Side-chain replacements in a nanobody directed against OmpR

A binder for this site on the bacterial transcriptional regulator OmpR must cover nonpolar side chains spread over helices, a strand and both ends of the chain, while also accommodating exposed backbone groups and nearby charges. The binder examined here is a nanobody. All structures and binding changes are computed by a model, and none is measured.

Target sequence: MITLGGSDYRTLQALVMHPHRPLSRDFLLDCAFGRHGAANDRAIDVCISRLRAHLDTRARPSPLIRTVRNEGYMLAADVVSVSV

Starting nanobody: QVQLQESGGGLVQPGGSLRLSCAASGLTFSSYDMGWFRQAPGKEREFVAMISRDGGITDYADSVKGRFTISRDNGKNTVYLQMDSLKPEDTAVYYCAANNIVIDGYVVRGFFDSWGQGTQVTVSS

Co-folded model of the target and the binder:
Amino acid sequence: MITLGGSDYRTLQALVMHPHRPLSRDFLLDCAFGRHGAANDRAIDVCISRLRAHLDTRARPSPLIRTVRNEGYMLAADVVSVSV
Amino acid sequence: QVQLQESGGGLVQPGGSLRLSCAASGLTFSSYDMGWFRQAPGKEREFVAMISRDGGITDYADSVKGRFTISRDNGKNTVYLQMDSLKPEDTAVYYCAANNIVIDGYVVRGFFDSWGQGTQVTVSS
């Protein structure tokens, strides 16, 4: 079982909540760190890089997190949620 | 490291039933969402069913709803697929799968990244 750090977890959680929808860096930054416009504006790219390292295993035929040019990042996977 | 071993495949006539089992080892089984996928010759591997780590959520491919039932026994580290009313189009190698990353409140089909070797199911008259 892979345990994610808090910002990586919240980044992935945001992607999972909006499957197949591009999410902007600003949106993801707010979800992961709780603030917009912080001096560390590349922090979300680092989170995405770490998430890809966990998710892009030899068991998967294609990347799950996609870069969408000029829009941000998108989870290309189907998700089932608990309705509670 | 997760190790998965499927069993229970075989040859069966249309309308028949099979029960697949998947024994898991090298892990805390109750922490994993589990799933079944299948691959027919010349086709992509497709989702069949999944079950959440506590057993409270199940999901099925439309093609198998009402005919297949996924279950798990966390005391035996085993996930099952009961397959009823089998059809020739169910012929495939069936793979047991587990995810290594969990987001509370969600099961993501694409997060299944640990796989067994597969068991052949053949439905033919």

Residues are numbered sequentially along each chain, without an antibody numbering scheme. In the starting complex, the nanobody's CDR3 loop supplies most of the interface, running along target residues Asp78 to Val82 and reaching the helix that carries Tyr9 to Met17. CDR1 meets the target's N terminus, and CDR2 lies near its C terminus. Each variant is built on, and compared with, the current lead, initially the starting nanobody.

Where serine is put in place of Gly105 and histidine in place of Tyr106, both in CDR3, predicted affinity falls steeply. In the lead, Gly105 makes a backbone hydrogen bond with target Val82, and Tyr106 lies against target Val16, Met17, Val79 and Ser81. The variant has no reliable pose. Serine may restrict a turn that needs glycine, or the smaller, more polar histidine may cover this patch poorly. The lead is unchanged.

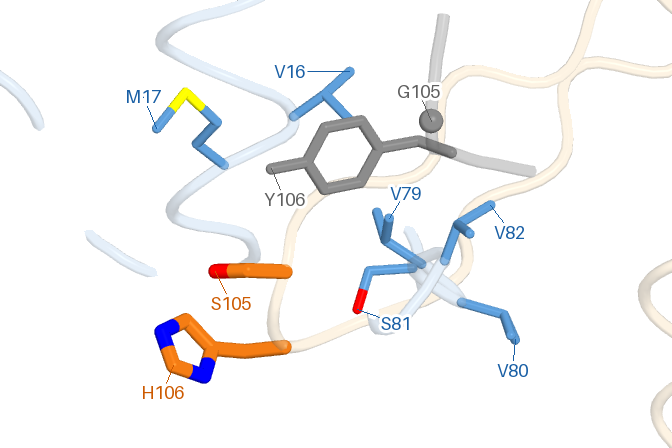
Serine in place of Gly105 and histidine in place of Tyr106, overlaid on the earlier pose near target Val16, Met17 and Val79 to Val82, with old side chains gray, new ones orange and target residues blue. Here and below, any dashes link polar atoms that lie close in one sampled model; only those that persist from model to model count as bonds in the text.

Under the replacement of Arg109 by tyrosine in CDR3, modelled binding is better. Arginine forms a salt bridge with target Asp78. Tyrosine gives this up, keeps the backbone hydrogen bond to Asp78 and rests against target Val80, which nanobody Met50 and Asp59 cease to pack against. An aromatic ring over the valine appears to be worth more than the ion pair. This variant becomes the current lead.

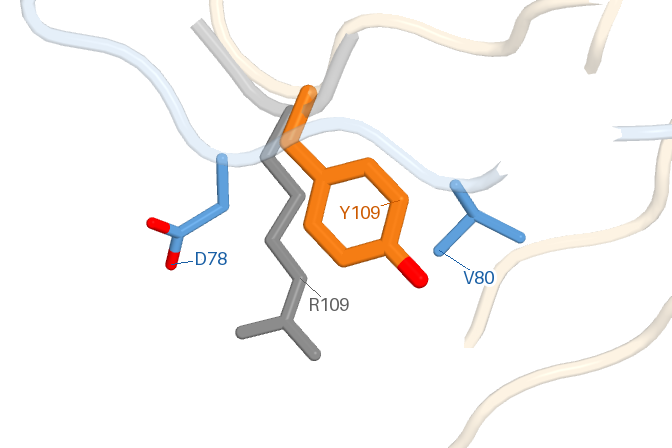
Tyrosine in place of Arg109, with target Asp78 and Val80.

Per the model, leucine in place of Ile103 together with proline in place of Tyr109 probably impairs recognition of the target severely. Leucine meets the same target residues as isoleucine: Tyr9, Leu12, Gln13 and Val16. Proline still reaches target Val80, but the backbone bond to Asp78 disappears, as does the contact of nanobody Tyr106 with target Ser81. Proline has no amide hydrogen to donate, so disrupted strand pairing is a plausible cause, although leucine may contribute. Neither replacement is kept.

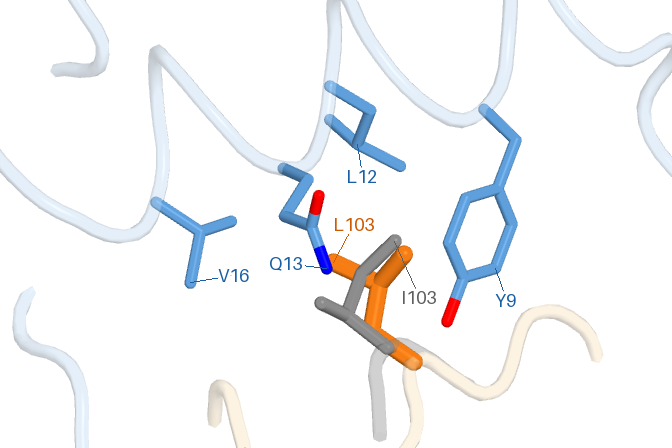
Leucine in place of Ile103, with target Tyr9, Leu12, Gln13 and Val16.

The computed verdict on proline in place of Gly110 is greatly reduced binding. The backbone of this CDR3 glycine hydrogen-bonds to target Arg60, whereas the proline variant cannot be placed on the target with confidence. The rigid ring probably forbids the conformation that the loop adopts here. Glycine stays in the lead.

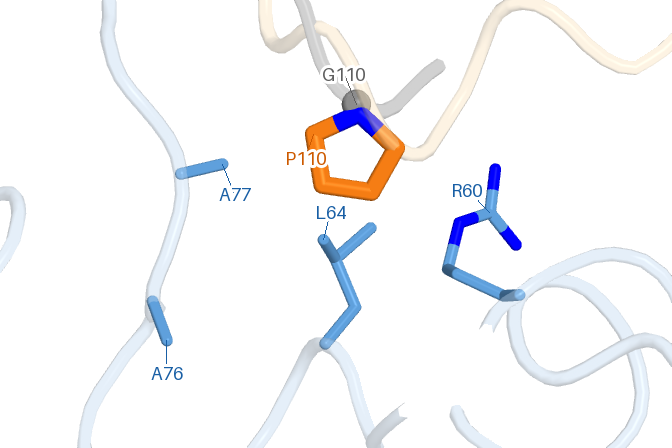
Proline in place of Gly110, overlaid on the earlier pose beside target Arg60, Leu64, Ala76 and Ala77.

With phenylalanine in place of Ile103 and serine in place of Asp104, expected affinity drops sharply. Phenylalanine retains the helix contacts of isoleucine, but position 104 goes from a backbone hydrogen bond with target Tyr9 to a glancing contact, and nanobody Phe111 loses target Val16. The larger ring may lift the loop slightly off the helix. The pair is discarded.

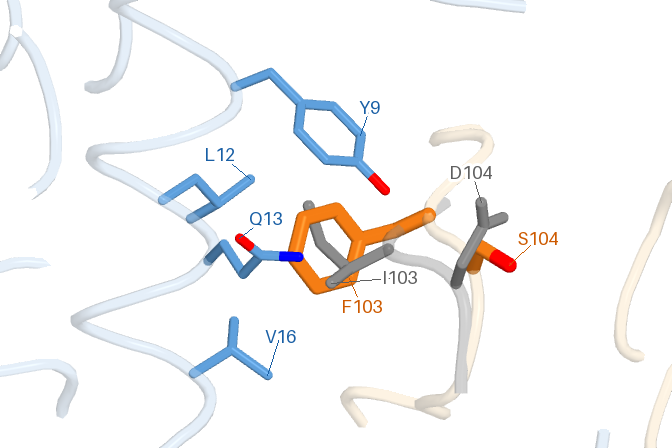
Phenylalanine in place of Ile103 and serine in place of Asp104, with target Tyr9, Leu12, Gln13 and Val16.

With asparagine in place of Ser52 in CDR2 and lysine in place of Asn100 in CDR3, predicted binding is much worse. Position 52 only grazes target Val82 in either form, and lysine preserves both the backbone bond and the packing that Asn100 has with target Ile2. The contacts do not explain the loss, and the lead stands.

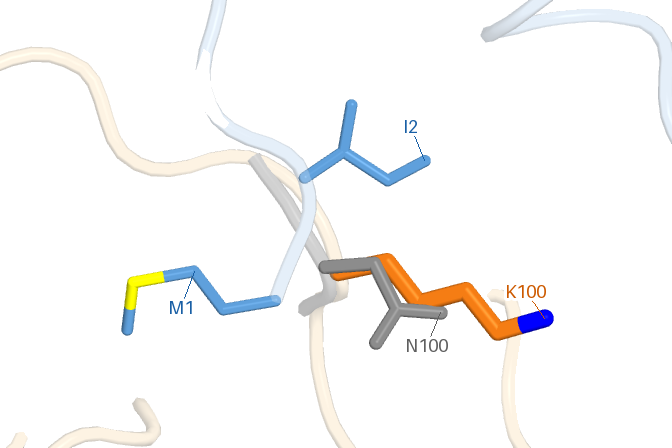
Lysine in place of Asn100, with target Met1 and Ile2.

According to the model, phenylalanine in place of Tyr32 in CDR1, combined with proline in place of Asn100, probably weakens recognition greatly. In the lead, Tyr32 lies against target Met1 and hydrogen-bonds to its backbone, while Asn100 pairs with the backbone of target Ile2. No dependable pose emerges for the variant. Removing the tyrosine hydroxyl and the amide hydrogen at position 100 could each loosen the hold on the target's N terminus. Both original residues are retained.

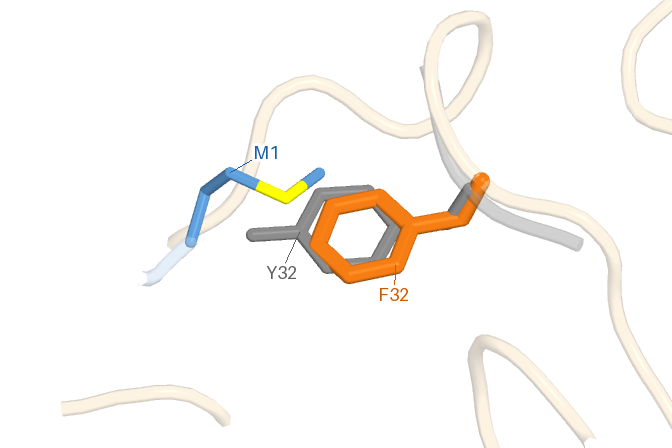
Phenylalanine in place of Tyr32, overlaid on the earlier pose next to target Met1.

For proline in place of Asp104 with arginine in place of Tyr109, the predicted verdict is much reduced binding. Proline touches target Tyr9 but makes no backbone bond to it. Arginine keeps the backbone bond to target Asp78, yet neither covers Val80 nor recovers its earlier salt bridge. Nanobody Phe111 gains a backbone bond to target Arg60, and nanobody Val102 loses target Met1. Undoing the favorable tyrosine likely accounts for part of the decline. The lead is unchanged.

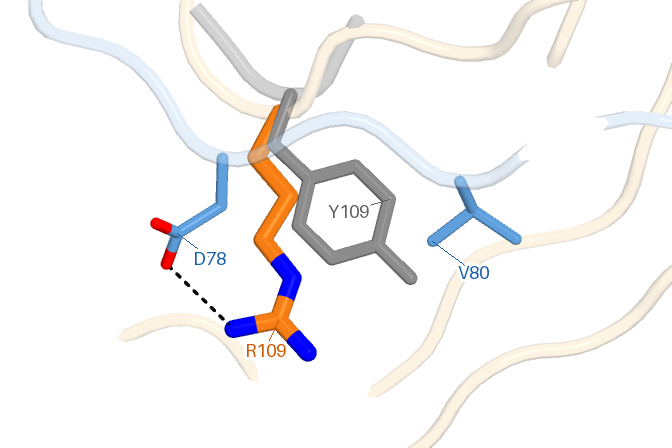
Arginine in place of Tyr109, with target Asp78 and Val80.

Where serine alone is put in place of Asp104, modelled affinity declines. The backbone bond to target Tyr9 survives, so the contacts offer no explanation; aspartate may help to shape the loop. The loss is smaller than when Phe103 accompanies this serine, which suggests that the phenylalanine carries a cost of its own in that pair. Asp104 is kept.

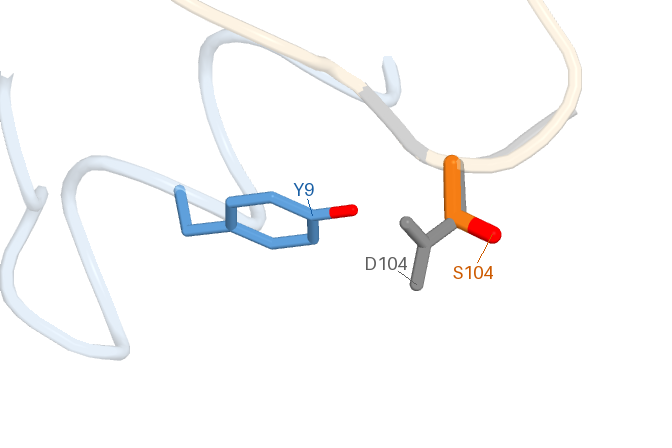
Serine in place of Asp104, with target Tyr9.

With tryptophan in place of Ile103 and glutamate in place of Asp113, both in CDR3, computed binding is far worse. Ile103 nestles against the target helix, whereas Asp113 only brushes target His54 and Arg60 in this lead. The variant's pose is uncertain. An indole too bulky for the isoleucine's niche is a reasonable suspect, though glutamate cannot be excluded. Neither is carried forward.

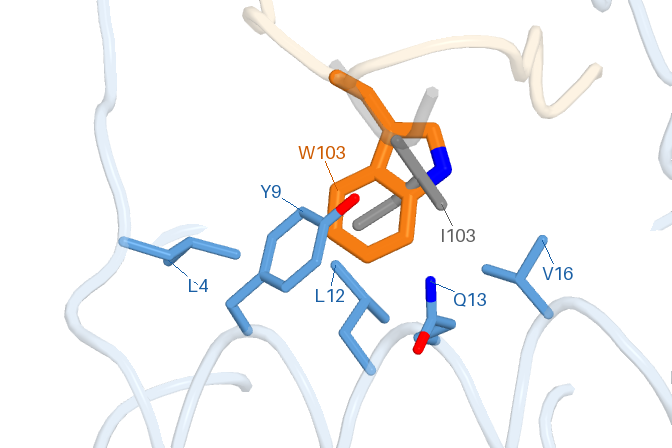
Tryptophan in place of Ile103, with target Leu4, Tyr9, Leu12, Gln13 and Val16.

Per the model, arginine in place of Ile101, leucine in place of Gly105 and valine in place of Tyr106 together probably impair recognition severely. The model finds no convincing pose. Arginine brings a charge to where Ile101 meets target Ile2 and Leu55, leucine adds bulk where the backbone pairs with target Val82, and valine removes the ring lying over target Val16 and Met17. Any of these could be responsible, and the lead stands.

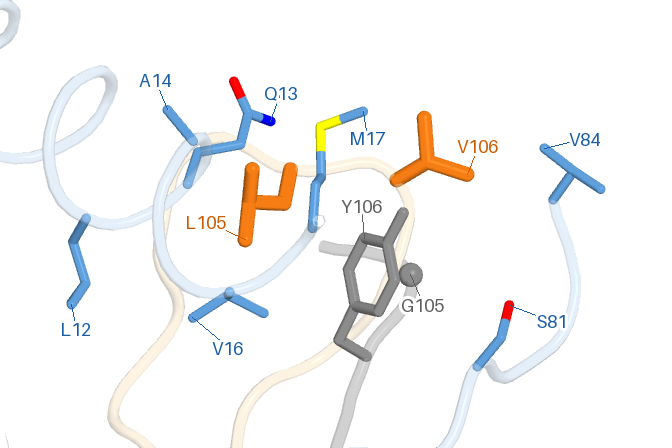
Valine in place of Tyr106 and leucine in place of Gly105, overlaid on the earlier pose near target Leu12 to Ala14, Val16, Met17, Ser81 and Val84.

The computed verdict on asparagine in place of Asp54 and threonine in place of Ile57, both in CDR2, is improved binding. Asp54 has no persistent target contact, while asparagine lightly touches target Ser83 and Val84. Threonine stays against target Val82, as isoleucine does. The contacts change little, but removing a negative charge near the target's C-terminal carboxylate may help. The variant, with both replacements, becomes the current lead.

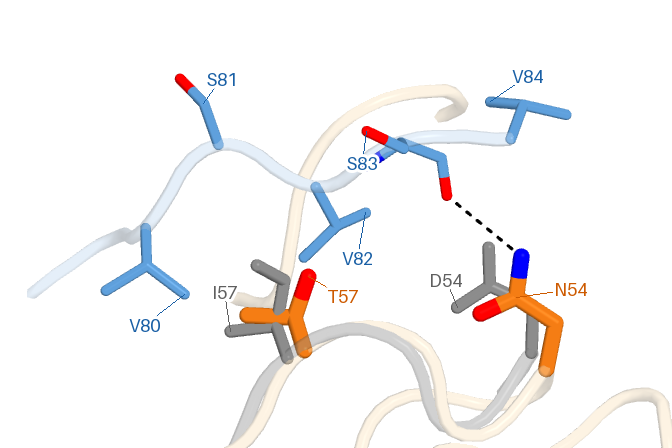
Threonine in place of Ile57 and asparagine in place of Asp54, with target Val80 to Val84.

Where alanine is put in place of Asn54, glycine in place of Val108 and arginine in place of Gly110, predicted affinity falls far. Alanine loses the light contact with the target's tail. Val108 sits against target Val16 and Val79, whereas glycine only skims Asp78 and Val79. Arginine exchanges the bond to target Arg60 for hydrogen bonds to Ser62 and Ala76 and packing against Leu64 and Ala77. The pose shifts, and nanobody Phe111 reaches target Leu75. The new contacts may fail to compensate for the missing valine. None of the replacements is kept.

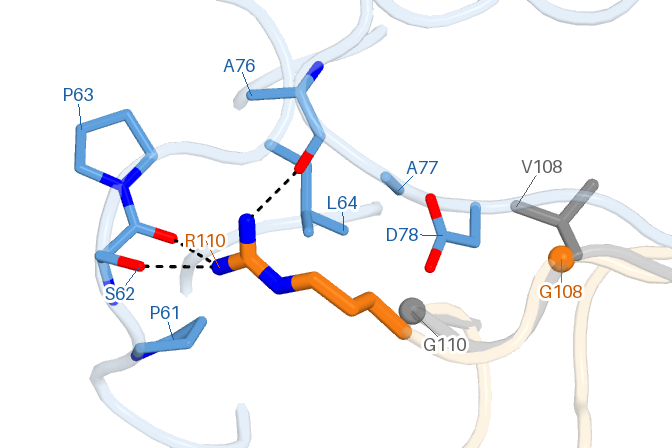
Arginine in place of Gly110 and glycine in place of Val108, with target Pro61 to Leu64 and Ala76 to Asp78.

Under the replacement of Phe111 by isoleucine in CDR3, modelled binding is much worse. The phenyl ring spans target Leu12, Val16, Leu55 and Leu64, but isoleucine reaches only Leu55. Nanobody Tyr106 also loses target Ser81, and a salt bridge that nanobody Asp113 makes with target Arg60 in this lead is broken. Hydrophobicity alone seems insufficient, and the pocket appears to need the ring's reach. Phe111 stays.

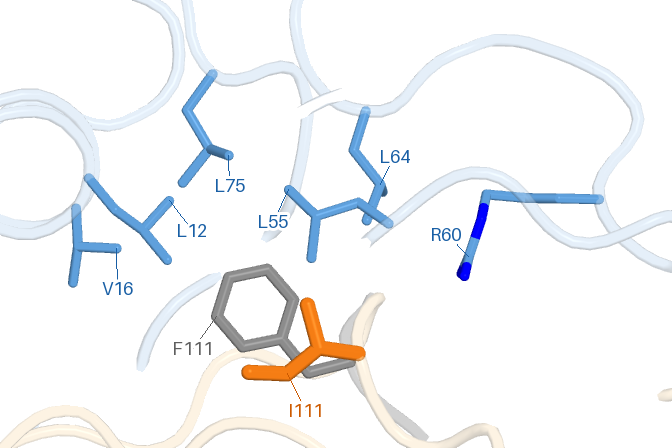
Isoleucine in place of Phe111, with target Leu12, Val16, Leu55, Arg60, Leu64 and Leu75.

In the model's estimate, alanine in place of Asp59, beside CDR2, with valine in place of Ile103 probably harms recognition greatly. Alanine gives up only a faint contact with target Val80. Valine keeps target Leu12, Gln13 and Val16 but no longer reaches Tyr9. The shorter side chain may underfill the site, although its effect is not isolated. The lead is unchanged.

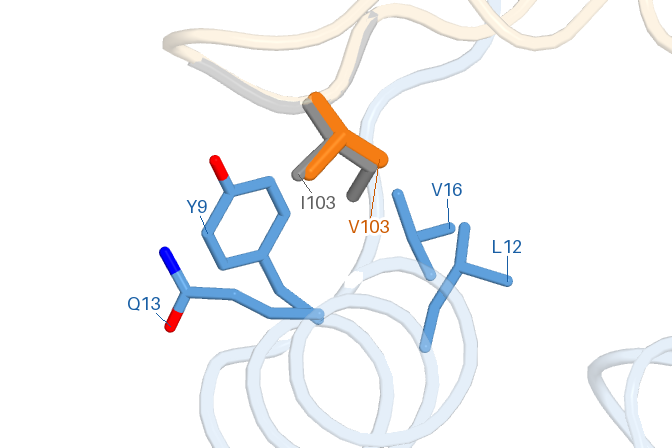
Valine in place of Ile103, with target Tyr9, Leu12, Gln13 and Val16.

For tryptophan in place of Ser31 in CDR1, arginine in place of Gly55 in CDR2 and glutamate in place of Gly110, the predicted verdict is improved binding. Tryptophan, like serine, only grazes target Met1. Arginine lies against target Ser83 and Val84, where glycine makes no steady contact, and nanobody Asn54 now settles against Val84. Glutamate packs against target Leu64, Ala77 and Asp78 and hydrogen-bonds to the Asp78 backbone, despite the nearby like charge. Both the bond from position 110 to target Arg60 and the Asp113 salt bridge to it are lost. Wider coverage of the strand and tail plausibly outweighs these costs, but no single replacement can be credited. All three are carried forward.

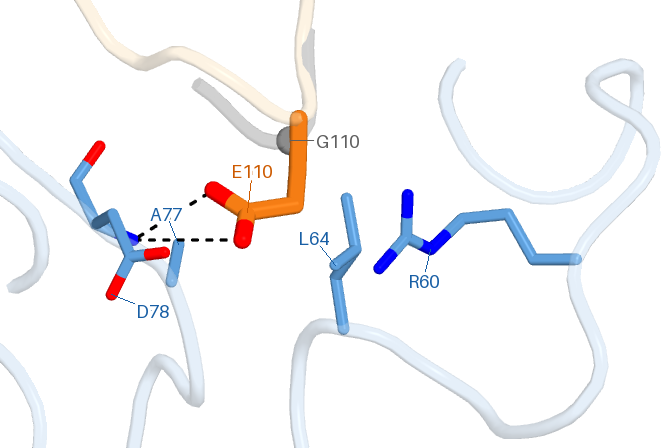
Glutamate in place of Gly110, with target Arg60, Leu64, Ala77 and Asp78.

This variant is the best design overall. It differs from the start by Trp31, Asn54, Arg55, Thr57, Tyr109 and Glu110, has a confidently modelled interface, and is predicted to bind far better than the starting nanobody.

Final nanobody: QVQLQESGGGLVQPGGSLRLSCAASGLTFSWYDMGWFRQAPGKEREFVAMISRNRGTTDYADSVKGRFTISRDNGKNTVYLQMDSLKPEDTAVYYCAANNIVIDGYVVYEFFDSWGQGTQVTVSS

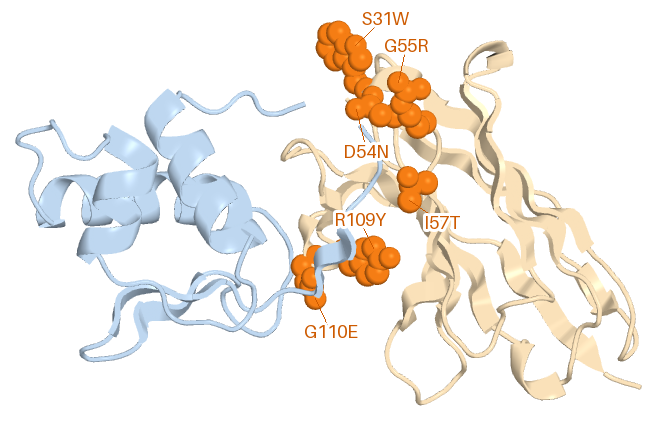
The whole final complex, with the target pale blue, the nanobody pale orange and side chains that differ from the start as orange spheres.

The predictions favor a CDR3 that pairs its backbone with the target at Ile2, Asp78, Val80 and Val82, through nanobody positions 100, 109, 107 and 105, and fills the adjoining nonpolar surface. The clearest preferences are phenylalanine at 111 for the pocket between target Leu12, Val16, Leu55 and Leu64, tyrosine over arginine at 109 beside target Val80, and aspartate over serine at 104. Combined replacements suggest, less directly, keeping nanobody Tyr32, Asn100, Ile101, Gly105, Tyr106 and Val108, and an isoleucine at 103 sized to the target helix. At the margins, the model favors neutral polar or positive CDR2 residues near the target's C terminus and accepts glutamate at 110, while the salt bridges to target Asp78 and Arg60 appear dispensable. It disfavors proline where the CDR3 backbone hydrogen-bonds to the target, and every tested variant that shrinks or enlarges the loop's central nonpolar side chains.